The target is a bacterial DUF6504 domain-containing protein.

Target sequence: MRREAIDEAVAVRADFHGGTVKPVAFRRRGREHRVVRVNAHWVDRSGRHPRFYFSVTAEDGDIYQLQLHAGDLVWWLDSVTLEG

Starting nanobody (VHH) sequence: QVQLQESGGGLVQAGGSLRLSCAVSGSISSNGDMDWYRQAPGKQRELVASLLTGGYAFYADSVKGRFTITRDNAKNTVYLQMNSLKPEDTAVYYCHAMQFRTSPSSKNKNYWGQGTQVTVSS

Backbone model:
């Protein structure tokens, strides 16, 4: 298992329902990654605006760390973990 | 600045157990992930366990069911409990932290410990 730090803004398709956000797909470098599982979700409310974090498994089996910044609604891809 | 210090490595017979500790000095990252990596001679460094800020843990297939990552926030310490050790677990084990950005103009930060040797004899 290996992890690559990415640290890039990405486009995300998400479902919003009842105050909940669920990422369902994201696009990076012209390639779409469909989310098949949300492994974990948490919120950091320190600072001026909350940041919403998601660990997701994509269709390719890799684990992606995403965060949404509530202040400007930009999504960031922090890292990818390659399981195989 | 965050500093990481590993301890608890050593020589152990196959089937034995060790617990590694990673002491975190400086301000503990409440919005960061803690990881254990290992590097065996002649191999690339690999992620063996990760503990996400939310408390979710995941593991490399080669260590699932044998290794457990935990955190003691009162002691600012992360542990790797290693059970049923095998000779192929022989490596230098590194603690790693990723501290997440809190604004669009900052970057995520990575911190590494110096490593602790684990040697498993047959």
């Amino acid at each position: 298992m290996r992890r690559e730090a990415i640290d890039e803004a990405v486009a995300v398709r998400a479902d919003f329902h009842g105050g909940t956000v669920k990422p369902v797909a994201f696009r990076r470098r012209g390639r779409e990654h469909r989310v098949v599982r949300v492994n974990a979700h948490w919120v950091d409310r320190s600072g001026r605006h909350p940041r919403f974090y998601f660990s997701v498994t994509a269709e390719d089996g890799d684990i992606y760390q995403l965060q949404l910044h509530a202040g400007d609604l930009v999504w960031w891809l922090d890292s990818v973990t390659l399981e195989g | 600045q965050v500093q990481l210090q590993e301890s608890g490595g050593g020589l152990v017979q196959a089937g034995g157990s060790l617990r590694l500790s990673c002491a975190v000095s400086g301000s503990i990252s409440s919005n960061g992930d803690m990881d254990w990596y290992r590097q065996a001679p002649g191999k690339q460094r690999e992620l063996v366990a990760s503990l996400l800020t939310g408390g979710y843990a995941f593991y490399a297939d080669s260590v699932k069911g044998r290794f457990t990552i935990t955190r003691d926030n009162a002691k600012n310490t992360v542990y790797l409990q290693m059970n049923s050790l095998k000779p192929e677990d022989t490596a230098v084990y590194y603690c790693h932290a990723m501290q997440f950005r809190t604004s669009p103009s900052s970057k995520n930060k990575n911190y590494w410990g110096q490593g602790t040797q684990v040697t498993v004899s047959s």

All structures and outcomes here are computed predictions of the interface and its quality, and none was checked by experiment.

## Variant 1: position 102

Changing T to P at position 102, in the binder's CDR3, made the design rank lower than the start. T102 had rested against target R51, whereas the proline variant could not be placed reliably. Proline restricts the backbone and removes its amide hydrogen, so it may have disturbed the loop's shape.

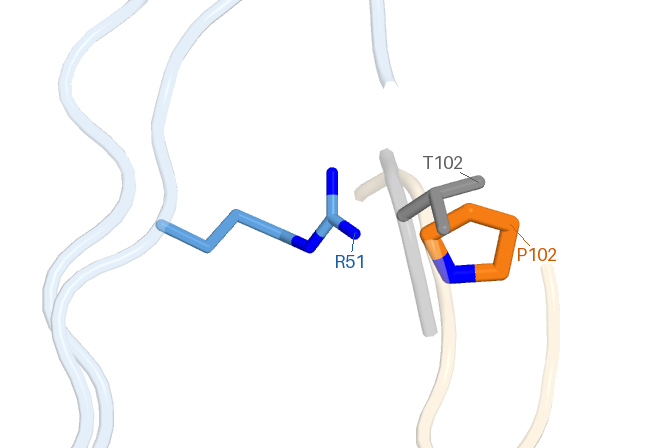
T to P at position 102 beside target R51, with the old side chain in gray, the new one in orange and target residues in blue. The close-ups each come from a single predicted structure, whose polar contacts are dashed; the description keeps to bonds found in a majority of the models.

## Variant 2: position 54

With G to I at position 54, in CDR2, the modelled interface improved, and this variant became the current lead. Glycine had only grazed target W42, while isoleucine packed against it. A tryptophan ring offers a broad nonpolar surface, and covering more of it probably explained the gain.

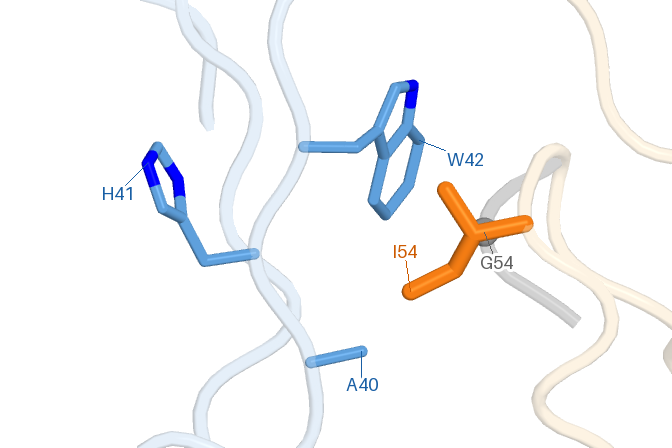
G to I at position 54, with target A40, H41 and W42.

## Variant 3: position 58

The substitution of F to N at position 58, in CDR2, was predicted to be very harmful. The phenylalanine had lain against target M1 and I63, and with asparagine no dependable binding arrangement emerged. A small polar amide was presumably a poor partner for these hydrophobic side chains.

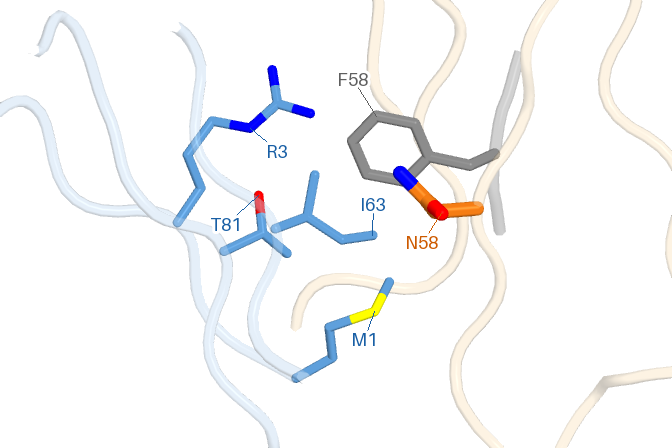
F to N at position 58, with target M1, R3, I63 and T81.

## Variant 4: position 108

N to I at position 108, in CDR3, ranked higher and was carried forward. Isoleucine gave up asparagine's hydrogen bond to target D78 but kept the backbone hydrogen bond to target D7, and it packed against target A5, D7 and D78. Even acidic residues have carbon atoms that a nonpolar side chain can lean on.

Elsewhere, binder D33 gained a salt bridge to target R3, and binder M98 also settled against that arginine. Binder N31 lost contacts with target D44 and Y53, and binder T53 eased away from target W42. The benefit may therefore have combined local packing with a wider adjustment.

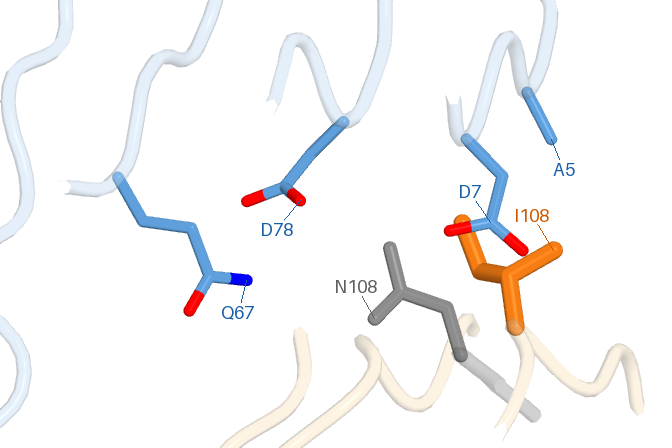
N to I at position 108, with target A5, D7, Q67 and D78.

## Variant 5: position 53

T to S at position 53, in CDR2, was predicted to be harmless but no real help, so the current lead stayed. Threonine had been in marginal contact with target W42, and serine formed a hydrogen bond to it. Such a bond may bring little when both partners could otherwise bond to water.

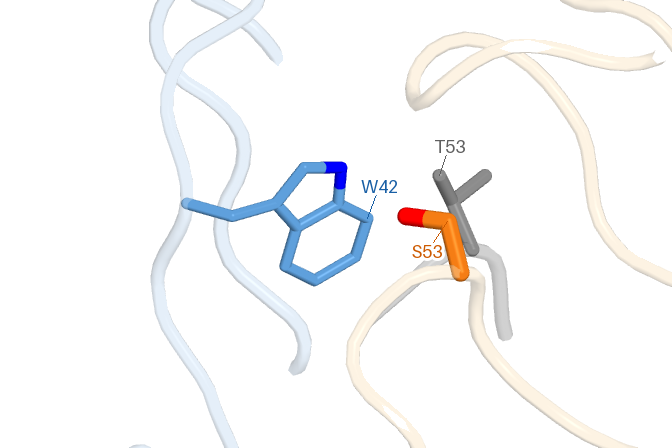
T to S at position 53, next to target W42.

## Variant 6: position 104

The modelled interface deteriorated with P to M at position 104, in CDR3. Proline had only skimmed target H69, D72 and W76, and methionine stayed just as loosely associated with D72 and W76. These faint contacts did not explain the drop, though proline's rigidity may have supported the loop.

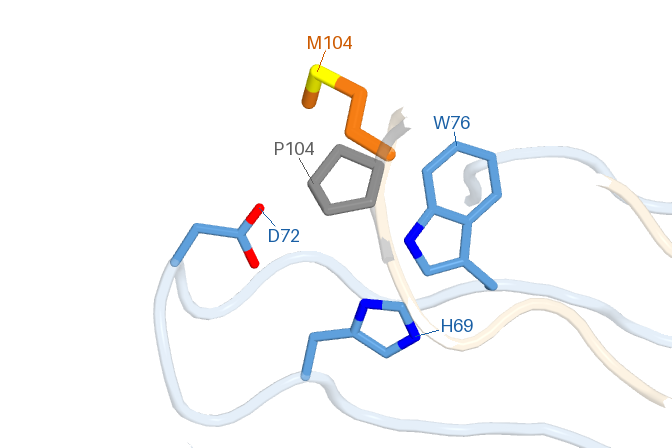
P to M at position 104, with target H69, D72 and W76.

## Variant 7: position 50

The variant carrying S to E at position 50, in CDR2, was predicted to bind far worse. Serine had hydrogen bonded to target R3, while glutamate made a salt bridge with it and a hydrogen bond to target T81. That looked attractive locally, but binder R101 lost contacts with target Q67 and H69, and binder T102 lost its packing against target R51. Accommodating the longer side chain may have shifted the binder at the expense of CDR3.

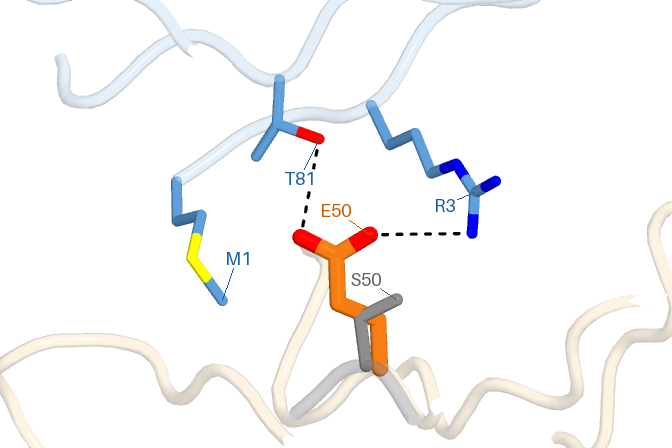
S to E at position 50, with target M1, R3 and T81.

## Variant 8: position 108

I to K at position 108 ranked far below the current lead. Lysine still touched target A5 and D7, but the backbone hydrogen bond to D7 and the packing against target D78 disappeared, and neither aspartate formed a salt bridge with it. Binder F100 gained contact with target S79, while binder Y56 and M98 lost theirs with target A40 and R3, respectively. Despite the nearby acids, this site seemed to prefer compact nonpolar packing to a positive charge.

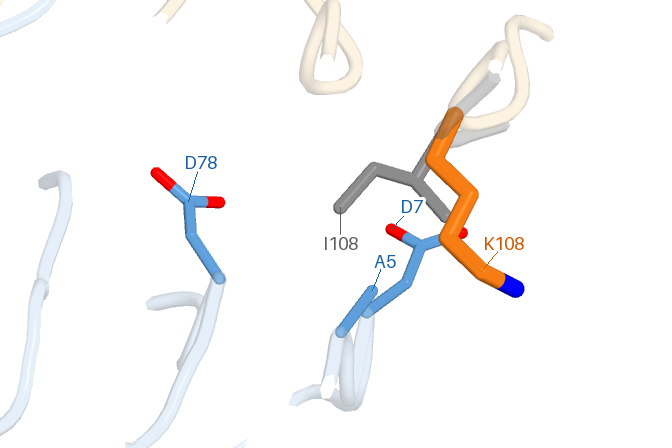
I to K at position 108, with target A5, D7 and D78.

## Variant 9: position 101

Changing R to T at position 101, in CDR3, was expected to hurt binding severely. Arginine had formed a salt bridge with target D7, made a backbone hydrogen bond to target Q67 and lain against target H69 and W76. The threonine variant yielded no trustworthy model of the complex. A short, neutral side chain probably could not replace arginine's combination of charge, reach and a flat group suited to aromatic neighbours.

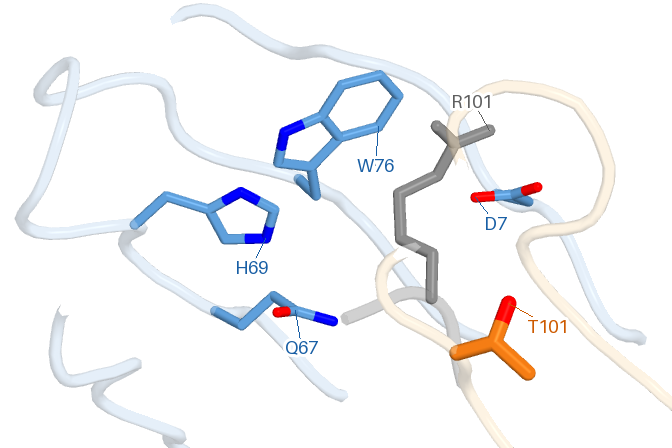
R to T at position 101, with target D7, Q67, H69 and W76.

## Variant 10: position 33

D to N at position 33, in CDR1, was predicted to be helpful and joined the current lead. Aspartate had packed against target R3 and formed a salt bridge with it, whereas asparagine hardly reached it, so the contacts did not account for the gain. One possibility is that binder D35, paired with R3 in the starting design, made another negative charge there unnecessary and costly to bury.

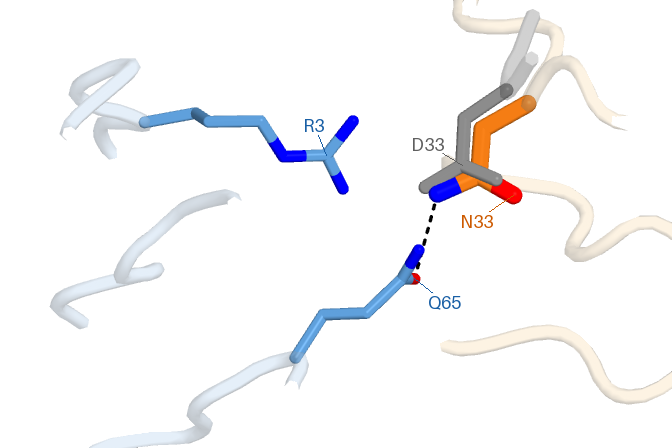
D to N at position 33, with target R3 and Q65.

## Variant 11: position 52

After L to F at position 52, in CDR2, the modelled interface deteriorated sharply. Phenylalanine kept leucine's contact with target W42 and also reached target S55. The contacts alone gave no reason for the loss, but the larger, rigid ring may have fitted poorly in a space that suited leucine.

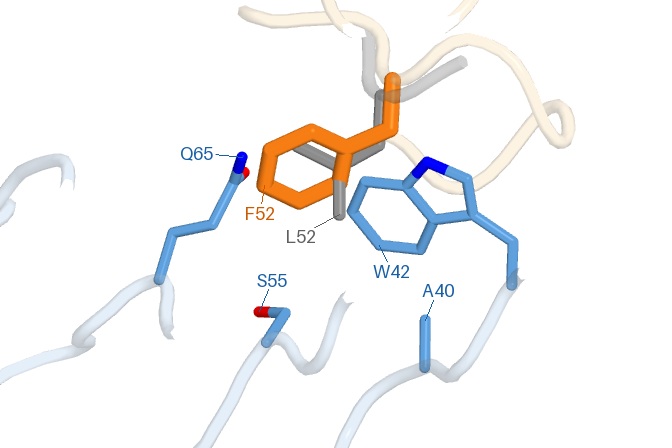
L to F at position 52, with target A40, W42, S55 and Q65.

## Variant 12: position 100

F to Y at position 100, in CDR3, ranked about level with the current lead and was not kept. Both rings packed against target Q65 and D78, but tyrosine exchanged contact with target Y53 for packing and a hydrogen bond at target S79. Binder A60 and M98 also lost contact with target M1 and A5, respectively. The gains and losses apparently cancelled.

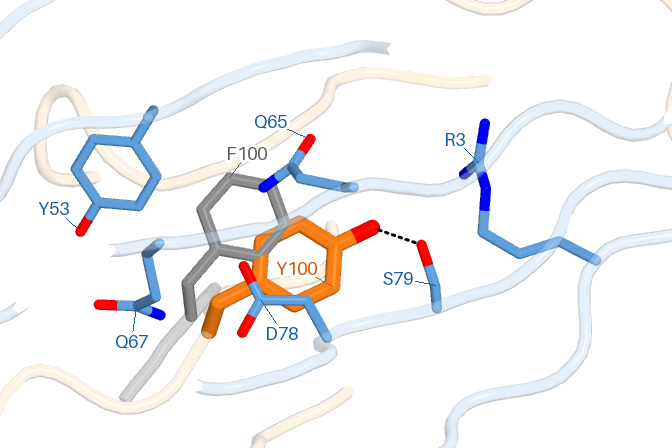
F to Y at position 100, with target residues including Y53, Q65, D78 and S79.

## Variant 13: position 52

With L to T at position 52, the nanobody was predicted to bind worse. Threonine still met target W42, but being smaller and more polar, it probably covered the ring less effectively. Together with the phenylalanine result, this suggested a need for a medium-sized aliphatic side chain.

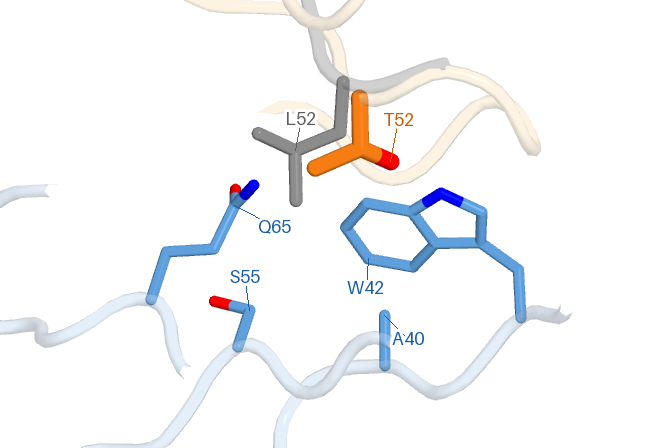
L to T at position 52, with target A40, W42, S55 and Q65.

## Variant 14: position 58

A far lower ranking followed the substitution of F to S at position 58. In the current lead, phenylalanine packed against target M1, I63 and T81, while serine managed only a glancing contact with M1. As with asparagine, a small polar residue seemed unable to cover this largely hydrophobic patch.

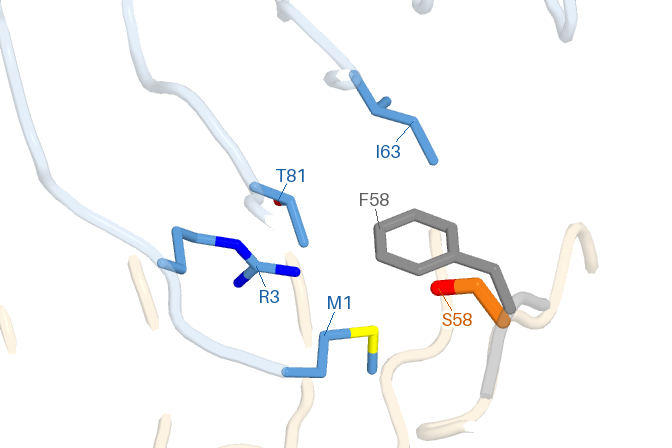
F to S at position 58, with target M1, R3, I63 and T81.

## Variant 15: position 56

Y to Q at position 56, in CDR2, was predicted to be harmful. Tyrosine had covered target N39 and A40. Glutamine stayed against N39 and hydrogen bonded to its backbone, but left A40. Meanwhile, binder L47 gained contact with target R2, and binder A60 lost contact with target M1. The new hydrogen bond apparently did not repay the lost nonpolar packing.

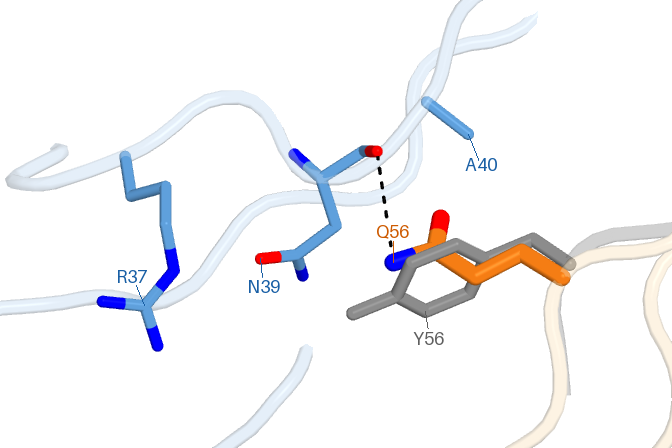
Y to Q at position 56, with target R37, N39 and A40.

## Variant 16: position 50

S to K at position 50 was expected to hurt a great deal. Serine had hydrogen bonded to target R3, and the lysine variant could not be positioned with any certainty. Lysine would bring both bulk and a like charge close to that arginine. Because glutamate had also fared badly, limited room was the simplest shared explanation.

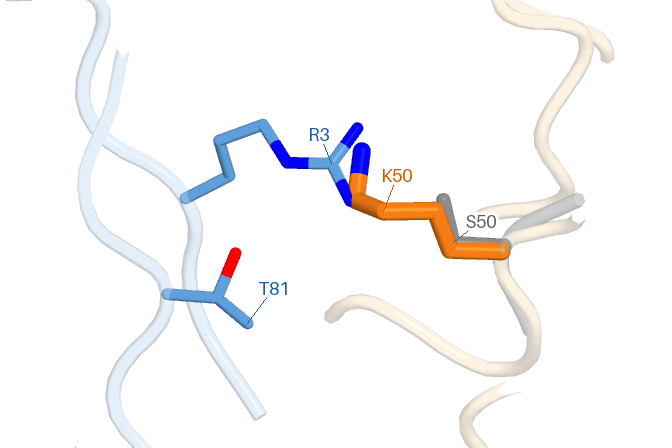
S to K at position 50, with the variant laid onto the earlier design's pose beside target R3 and T81.

## Variant 17: position 58

F to L at position 58 improved the modelled interface and was carried forward. Leucine retained the packing against target M1 and I63, though not T81. In the binder's CDR1, N31 gained a backbone hydrogen bond to target D44 and N33 a hydrogen bond to target R3. Binder I54 and A60 lost their packing against target W42 and M1, respectively.

Set beside asparagine and serine, leucine suggested that this position needed hydrophobic character but not an aromatic ring. Its smaller size may have let CDR1 settle closer.

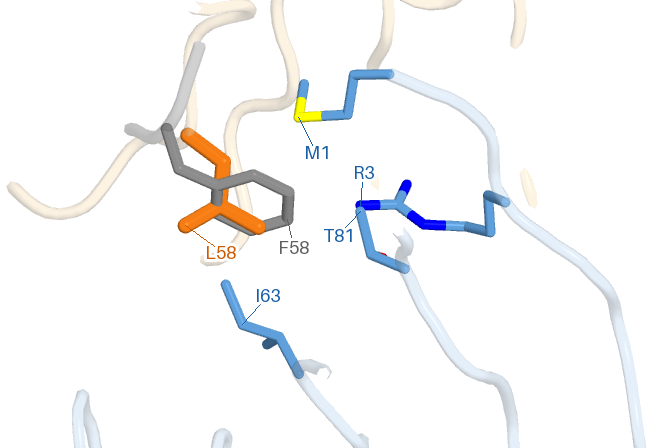
F to L at position 58, with target M1, R3, I63 and T81.

## Variant 18: position 56

Y to Q at position 56, now in the binder carrying L58, ranked far lower than the current lead. Glutamine replaced the packing against target N39 and A40 with a hydrogen bond to target S55. The newly gained CDR1 hydrogen bonds vanished, as did the backbone pairing of binder L47 with target M1, although binder N33, L47 and I54 picked up some packing. The penalty was larger than before, suggesting that the effect depended on the nearby residue at position 58.

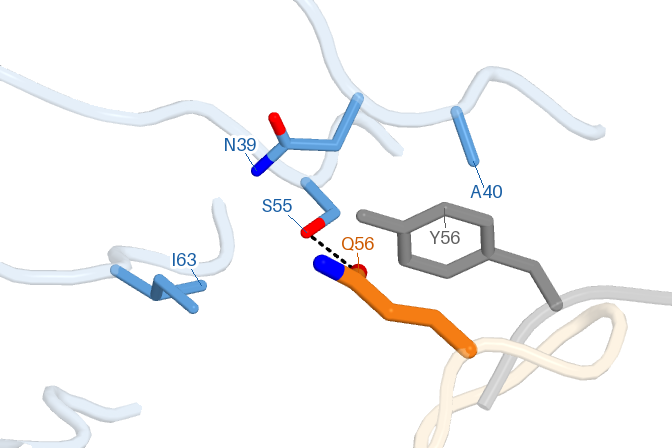
Y to Q at position 56, with target N39, A40, S55 and I63.

## Variant 19: position 56

Y to V at position 56 left predicted binding essentially unchanged, and the current lead was retained. Valine lost tyrosine's contact with target N39 but kept the one with target A40. Since both glutamine variants had lost A40, nonpolar contact with that alanine was probably what mattered most here.

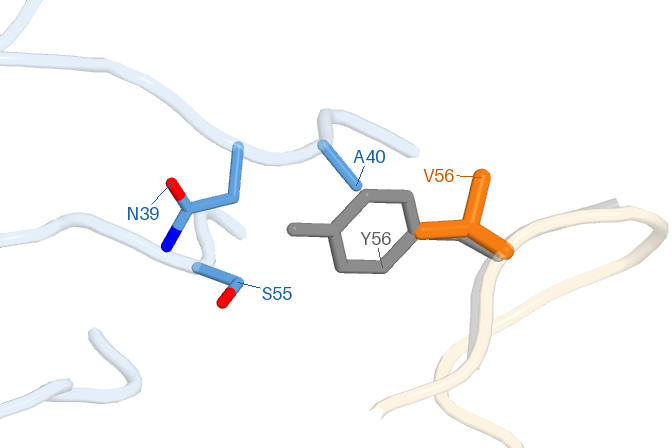
Y to V at position 56, with target N39, A40 and S55.

## The final design and what the predictions favor

The best design was variant 17, which ranked far above the start and had a confidently predicted interface. It combined D to N at position 33, G to I at position 54, F to L at position 58 and N to I at position 108.

Final sequence: QVQLQESGGGLVQAGGSLRLSCAVSGSISSNGNMDWYRQAPGKQRELVASLLTIGYALYADSVKGRFTITRDNAKNTVYLQMNSLKPEDTAVYYCHAMQFRTSPSSKIKNYWGQGTQVTVSS

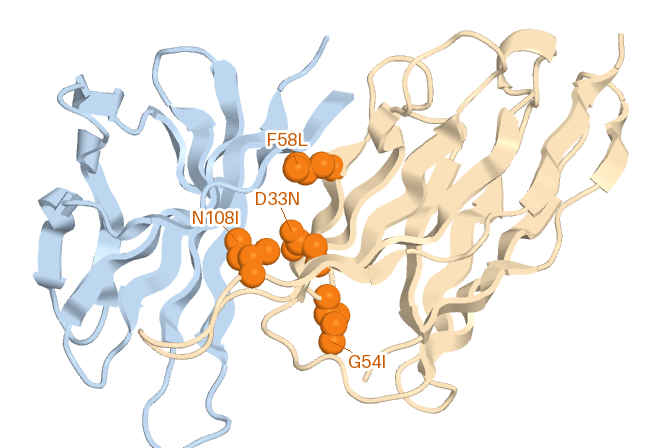
The whole final complex, with the target in pale blue, the binder in pale orange and the side chains that differ from the start as orange spheres.

The predictions favored well-fitted nonpolar side chains in the binder's CDR2: leucine at 52 against target W42, tyrosine or valine at 56 against target A40, and leucine at 58 against target M1 and I63. Isoleucine at 54 helped when introduced, although its packing did not persist. In CDR3, they favored phenylalanine or tyrosine at 100, arginine at 101 spanning target D7, H69 and W76, and isoleucine at 108 against target A5, D7 and D78. Around target R3, the preferred binder kept its D35 salt bridge, with a small serine at 50 and a neutral asparagine at 33.

The predictions argued against long charged residues at binder positions 50 and 108, phenylalanine or threonine at 52, glutamine at 56 and small polar residues at 58. They also disfavored shortening R101 to threonine, adding proline at 102 or exchanging it for methionine at 104. On this target, packing of the appropriate size was generally a better guide to predicted binding than an added hydrogen bond or salt bridge.